# Mutating a nanobody against a KTSC domain-containing protein

The target was a KTSC domain-containing protein from *Agrilactobacillus composti*.

Target sequence: MIQLIELKLLSQSGNIVTYEFIVESEQRGQVQYNFESGQYRVEQQTITKYPTSYLVHLIAKLAEFSNLNQFPNSYTIAWY

Starting nanobody, numbered sequentially: QVQLVESGGGLVQAGDSLRLSCAASGLNSSRSIMGWFRQAPGREREFVASILRSGEPVYGTDSVKGRFAISRDNAKNTMYLQMNSLKPEDTAVYYCAALSFETGDWHRLYWGQGTQVTVSS

Predicted complex (target, then binder):
């Protein structure tokens, strides 16, 4: 069964991107990612209702965007 | 400084068992979420197993479920992965990951350096 997180870019200011994330088309939250330091900040606890793999995939994907120097306006993270 | 150190990997035959350990230092494992991932050459890193905040284990694929068992010893700040009935397709570098769900604070995703598991047919 494929697992999903949908991303929507809300803002980019300085070294920080802010994304809205939607887990399994159900629970919404926001994440800030500082692509200079590699640190993240989650504004809602919604993702904690899901297995640890969800937060790992979210943050790993944001790190990938940083490594590619590309922050898309929307993206769907999918994994098995 | 946060450090995750995996151990227990090795070269084994199909059908063998291995037990991986992930020892954590510099973080409180009771306030951190930990899990196992693996990466075979030329492939993306994939989720293997984690423990929910409730203590319930979660496994990535049906082929892992029933063969692998995750556990955690908070007193030792150590997470374990028991891998039974190993198959050649389990060959990968196994990584421990740790992170926090605490809202309002800045956190980092931490990875260990990995431990190689090689399963020959």
């Amino acid at each position: 069964m494929i697992q999903l997180i949908e991303l929507k870019l809300l803002s980019q200011s300085g070294n920080i991107v802010t994304y809205e994330f939607i887990v399994e088309s159900e629970q919404r939250g926001q994440v800030q990612y500082n692509f200079e330091s590699g640190q993240y900040r989650v504004e809602q606890q919604t993702i904690t209702k899901y297995p640890t793999s969800y937060l790992v995939h979210l943050i790993a994907k944001l790190a990938e965007f940083s490594n590619l120097n590309q922050f898309p306006n929307s993206y769907t993270i999918a994994w098995y | 400084q946060v450090q995750l150190v995996e151990s227990g990997g090795g070269l084994v035959q199909a059908g063998d068992s291995l037990r991986l350990s992930c020892a954590a230092s510099g973080l409180n494992s009771s306030r951190s979420i930990m899990g196992w991932f693996r990466q075979a050459p030329g492939r993306e890193r994939e989720f293997v197993a984690s423990i929910l905040r409730s203590g319930e284990p979660v496994y990535g694929t049906d082929s892992v479920k029933g063969r692998f068992a995750i556990s955690r010893d908070n007193a030792k700040n150590t997470m374990y992965l028991q891998m039974n009935s190993l198959k050649p397709e389990d060959t990968a570098v196994y990584y421990c990951a740790a992170l926090s769900f605490e809202t309002g604070d800045w956190h980092r995703l931490y990875w260990g350096q990995g431990t190689q598991v090689t399963v020959s047919s």

Nothing here was measured in the laboratory; structures and binding outcomes alike were computed predictions.

## Leu109 to Met

Our first mutant changed the binder's Leu109 to Met, in CDR3, and it ranked lower than the start. Leucine had rested against the target's helical Val56, Ile59 and Ala60, while methionine kept only Ile59. The flexible chain may have covered this hydrophobic patch less well than the branched one. The start remained the running best.

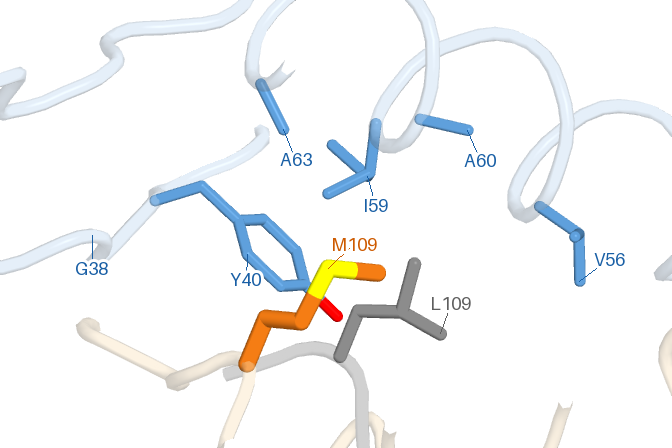
Leu109 to Met near target Val56, Ile59 and Ala60, with the old side chain gray, the new one orange and target residues blue. Here and below, any dashes link polar atoms that lie close in one sampled model; the text follows the consensus of the predictions, so the two can differ.

## Leu52 to Ser

Changing Leu52 to Ser, in the binder's CDR2, raised predicted affinity. Leucine had leaned on target Pro51, whereas serine only grazed target Thr52. Elsewhere, binder Leu99 and Asp105 gained contacts with target Tyr40 and Arg41, while binder Ser100 and Phe101 lost interactions. Perhaps the smaller residue let the nanobody settle differently. This mutant became the running best.

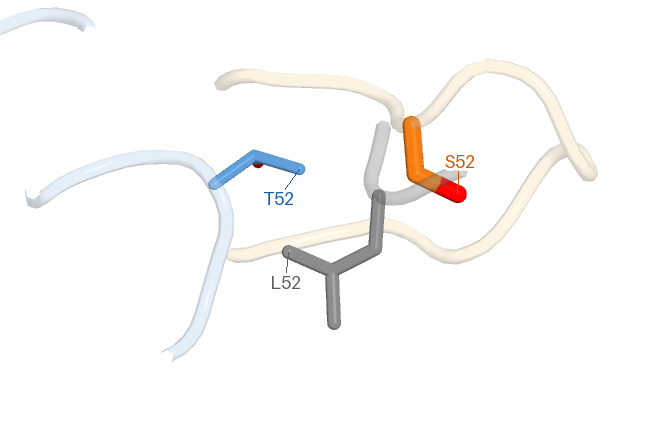
Leu52 to Ser beside target Thr52, with the old binder overlaid on the new pose.

## His107 to Gly and Leu109 to Met

Two CDR3 mutations came together, His107 to Gly and Leu109 to Met, and the mutant ranked higher. Glycine gave up histidine's side-chain contact with target Tyr40 but preserved the hydrogen bond between their backbones. Methionine held target Ile59 and Ala60, as leucine had, and binder Phe47 reached target Val56.

Methionine alone had hurt earlier, so it was tempting to credit glycine, but the background had changed and glycine was never tried alone. Both mutations joined Ser52 in the running best.

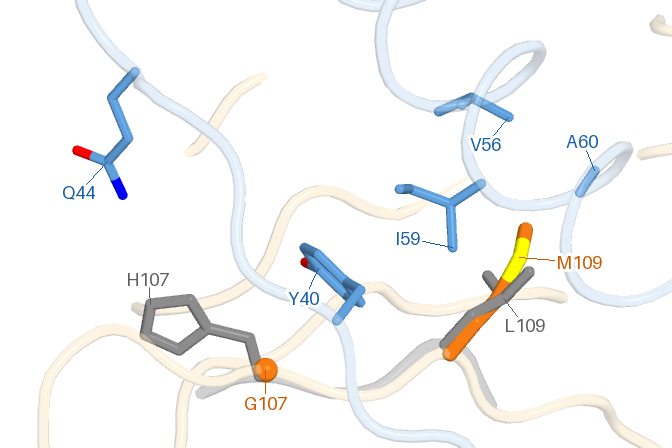
His107 to Gly and Leu109 to Met near target Tyr40, Val56, Ile59 and Ala60.

## Trp106 to Asp

With Trp106 to Asp, also in CDR3, predicted affinity fell sharply. Tryptophan had spread across the target's strand residues Gln32, Gln39, Tyr40 and Arg41. Aspartate merely brushed the last three and formed no salt bridge with the arginine. A short, charged group was probably a poor substitute for that broad ring.

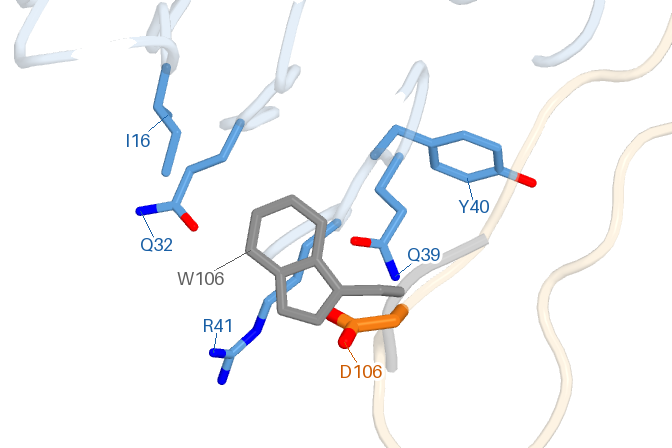
Trp106 to Asp facing target Gln32, Gln39, Tyr40 and Arg41.

## Val58 to Leu and Gly107 to Ile

Pairing Val58 to Leu in CDR2 with Gly107 to Ile in CDR3 gave a mutant that ranked far lower. Binder residue 58 traded target Pro51 for Ser53, while isoleucine kept the backbone bond to target Tyr40 and added contact with Val42. The binder also shifted, bringing its Glu44 near the target's Glu64. Extra bulk may have forced that move and the resulting repulsion, though neither mutation could be blamed separately.

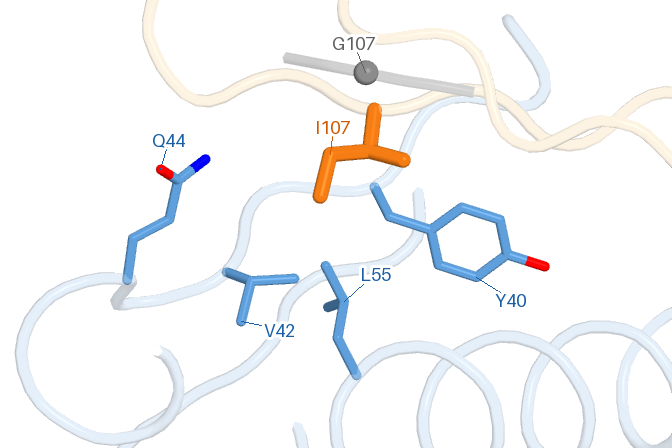
Gly107 to Ile among target Tyr40, Val42, Gln44 and Leu55.

## Ser52 to Thr

The binder's Ser52 to Thr mutation added just a methyl group, and predicted affinity fell steeply. Threonine pressed against target Thr52, which serine had only skimmed. No other contact changed, so the size of the loss was hard to explain, although crowding was plausible.

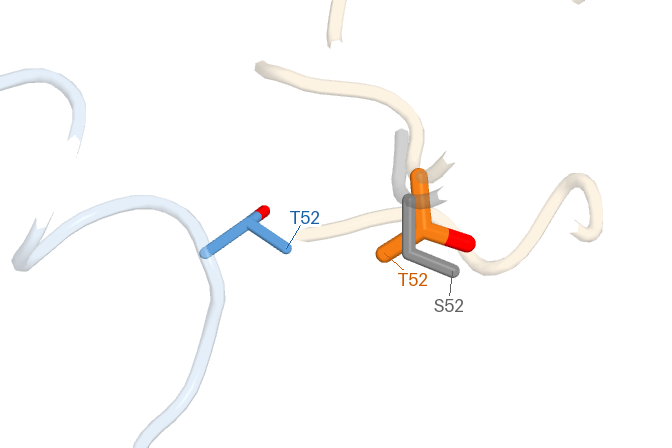
Binder Ser52 to Thr next to the target's own Thr52.

## Ser50 to Asn and Arg108 to Asn

The mutant carrying Ser50 to Asn in CDR2 and Arg108 to Asn in CDR3 ranked lower. Binder Asn50 retained serine's hydrogen bond to target Thr52, added one to the backbone of target Ser53, and nestled against Thr52 and Val56. Binder Asn108 still met target Gln39 but lost arginine's bond to the backbone of Ser37. That loss may have outweighed the gains, or the larger residue at 50 may itself have fitted poorly.

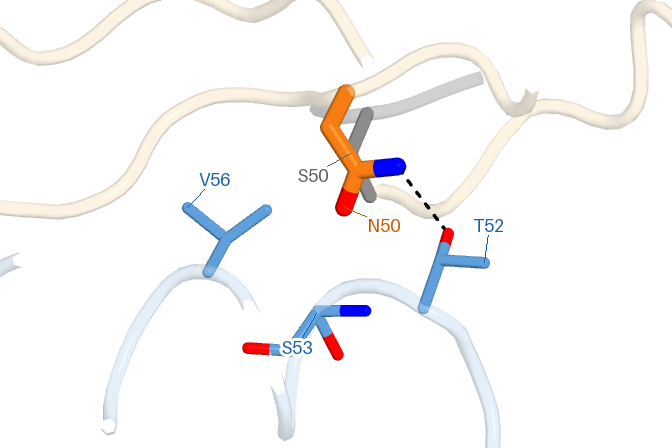
Ser50 to Asn alongside target Thr52, Ser53 and Val56.

## Ile51 to Leu

Swapping Ile51 to Leu in CDR2 lowered predicted affinity. Both residues made only glancing contact with target Thr52, so the contacts offered no explanation. Isoleucine's shape might have helped support the binder's own loop.

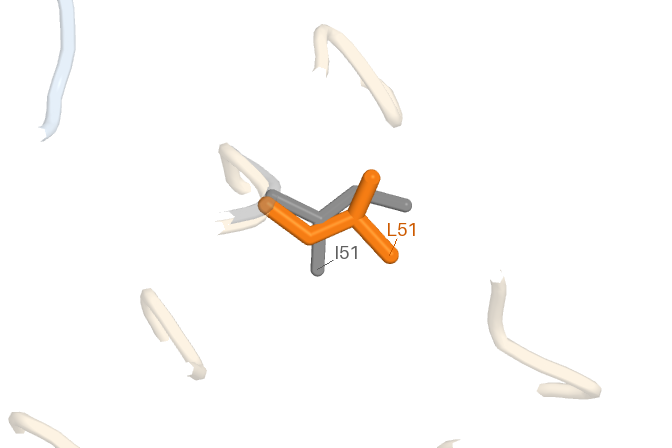
Ile51 to Leu, with no target residue close enough to draw.

## Ile33 to Gln

In CDR1, Ile33 to Gln sent the design far down the ranking. Isoleucine had sat against target Thr52, whereas glutamine met Thr48. Binder Ser50 lost its hydrogen bond to target Thr52, and binder Phe47 exchanged target Val56 and His57 for Pro51. The longer, polar chain seemed to unsettle the fit along the helix.

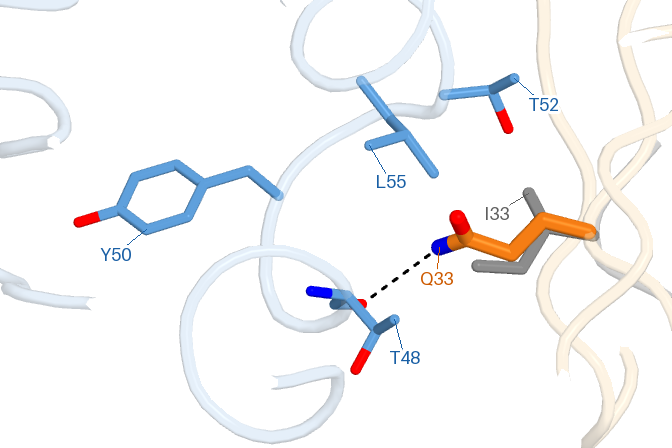
Ile33 to Gln near target Thr48 and Thr52, with the old binder overlaid on the new pose.

## Ile51 to Phe and Glu102 to Lys

When Ile51 to Phe in CDR2 accompanied Glu102 to Lys in CDR3, predicted affinity fell a long way. Phenylalanine, like isoleucine, scarcely reached target Thr52, and lysine lost glutamate's faint contact with target Gln39. Binder Ser50 again lost its hydrogen bond. A bulky neighbor could have displaced it, but the charge reversal might also have contributed.

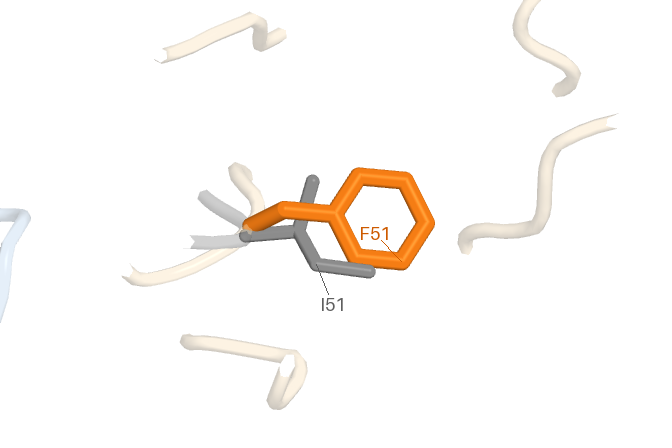
Ile51 to Phe, with no target residue within drawing distance.

## Glu102 to Thr

On its own, the binder's Glu102 to Thr mutation left the ranking about level. Glutamate had only flanked target Gln39, and threonine found no consistent partner, suggesting that this negative charge mattered little. The running best kept Glu102.

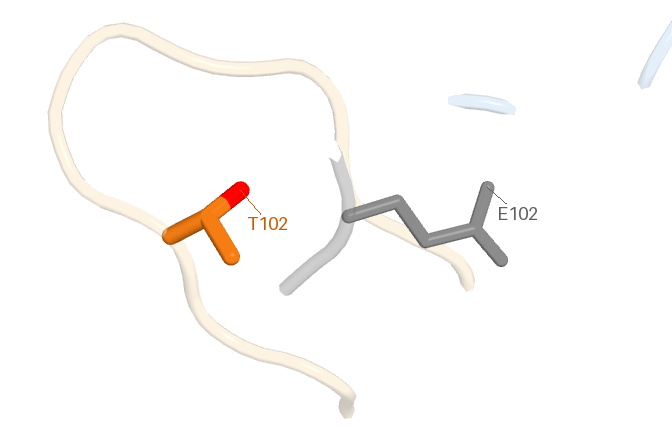
Glu102 to Thr, with the old binder overlaid on the new pose and no target residue near enough to show.

## Arg53 to Asn and Phe101 to Ile

Next came Arg53 to Asn in CDR2 with Phe101 to Ile in CDR3, a combination that ranked lower. Binder residue 53 had no lasting target contact in either form. Phenylalanine had lightly touched target Tyr40 and Gln44, and isoleucine brushed only Tyr40. Such small differences did not reveal which mutation was responsible.

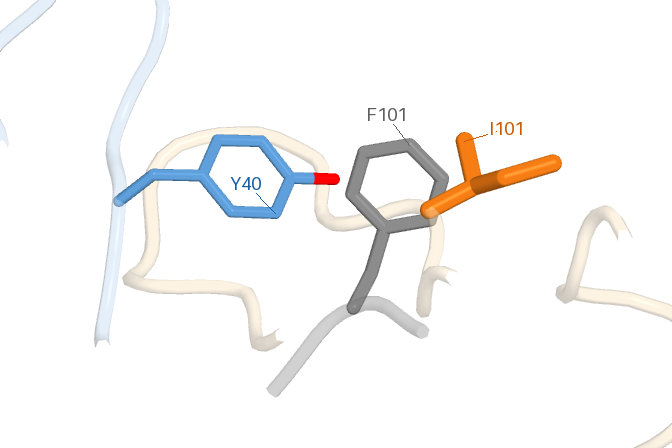
Phe101 to Ile near target Tyr40, with the old binder overlaid on the new pose.

## Ser52 to Lys

Back in CDR2, Ser52 to Lys brought a large fall in predicted affinity. Like threonine, lysine lay more firmly against target Thr52 than serine had. Serine had now outranked leucine, threonine and lysine, which suggested that small size mattered here.

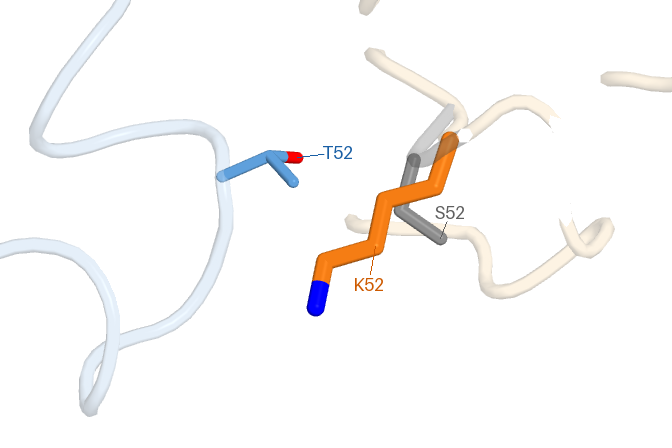
Ser52 to Lys beside target Thr52.

## Trp106 to Met

The CDR3 mutant Trp106 to Met ranked far below the running best. Methionine kept target Arg41 but let go of Gln32, Gln39 and Tyr40. Binder Asp105 gained a salt bridge to target Arg41 and a backbone bond to Val42, without rescuing the design. Hydrophobic character alone apparently could not replace tryptophan's wide, flat surface.

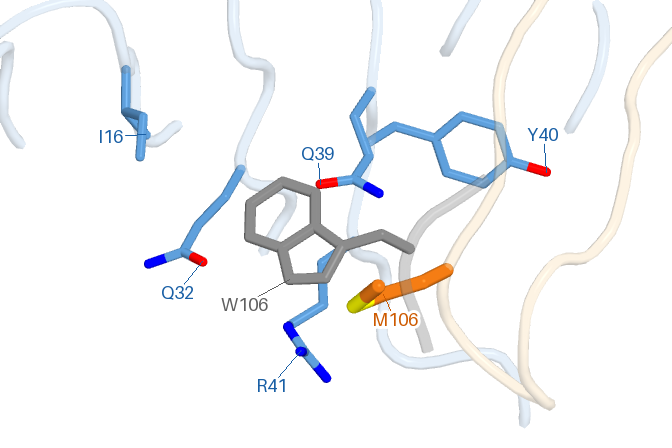
Trp106 to Met facing target Gln32, Gln39, Tyr40 and Arg41.

## Val58 to Tyr

After Val58 to Tyr in CDR2, predicted affinity fell. Tyrosine kept valine's contact with target Pro51, but binder Ser52 now pressed on target Thr52, and binder Ser50 lost its hydrogen bond there. The large ring may have nudged the loop out of place.

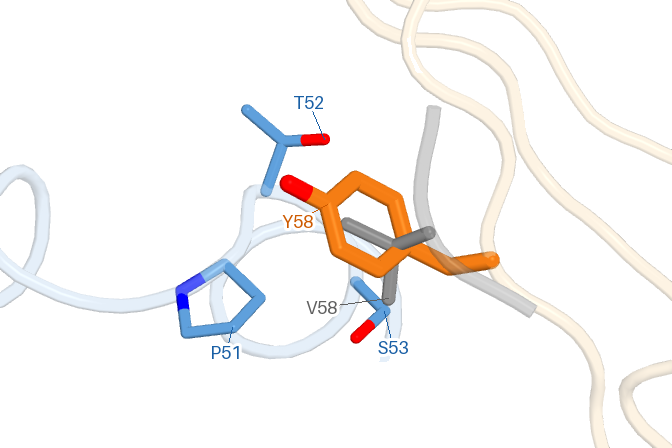
Val58 to Tyr near target Pro51, Thr52 and Ser53.

## Ile33 to Ser and Gly107 to Pro

Together, Ile33 to Ser in CDR1 and Gly107 to Pro in CDR3 ranked far lower. Isoleucine had contacted target Thr52, and glycine had bonded to the backbone of target Tyr40. The mutant could not be placed reliably, so its contacts were unknown. Serine offers less hydrophobic surface, and proline lacks a backbone amide hydrogen; either could have mattered.

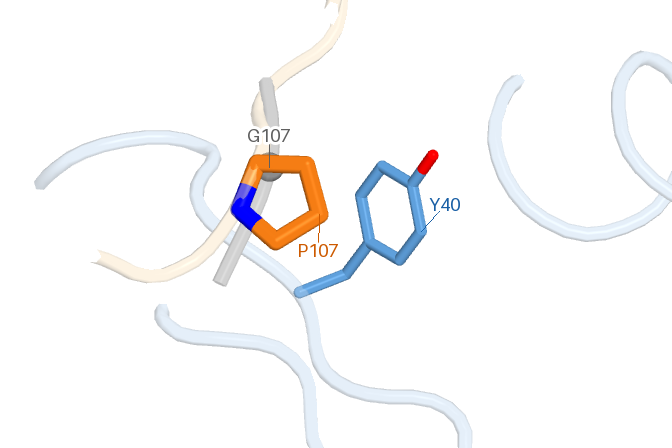
Gly107 to Pro beside target Tyr40.

## What this target wanted from a binder

The best design overall carried Leu52 to Ser, His107 to Gly and Leu109 to Met. It ranked higher than the start, with moderate confidence in its modelled interface.

Final sequence: QVQLVESGGGLVQAGDSLRLSCAASGLNSSRSIMGWFRQAPGREREFVASISRSGEPVYGTDSVKGRFAISRDNAKNTMYLQMNSLKPEDTAVYYCAALSFETGDWGRMYWGQGTQVTVSS

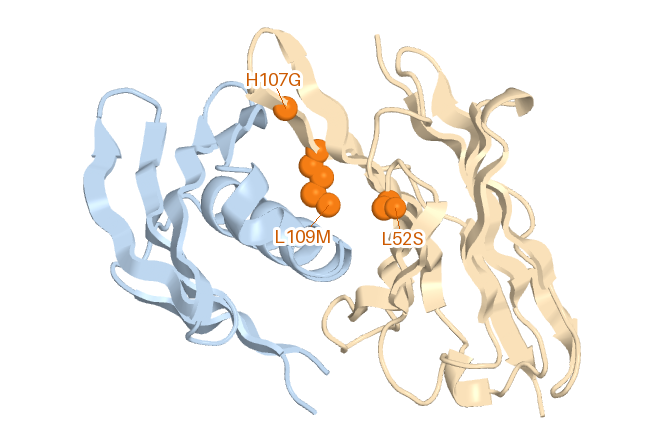
The final complex, with the target pale blue, the binder pale orange and the mutated side chains as orange spheres.

Along the target's strands, the predictions favored a broad aromatic side chain, the binder's Trp106. Beside it, binder Gly107 bonded to the backbone of target Tyr40, and the long Arg108 reached target Ser37.

Over the target's helix, they favored hydrophobic cover from binder Phe37, Phe47, Leu99, Met109 and Trp111, although most of these were never varied. Around target Pro51 and Thr52, they favored the binder's branched Ile33 and Val58, a hydrogen-bonding Ser50 and a small Ser52, with Ile51 left in place.

The changes to avoid in the binder, by these predictions, were shrinking Trp106, enlarging residues 52 or 58, and making residue 33 polar. Isoleucine and proline at 107 were also suspect, though tried only alongside other mutations. Added contacts often came with lower predicted affinity, so a snug fit seemed to count for more than extra bulk.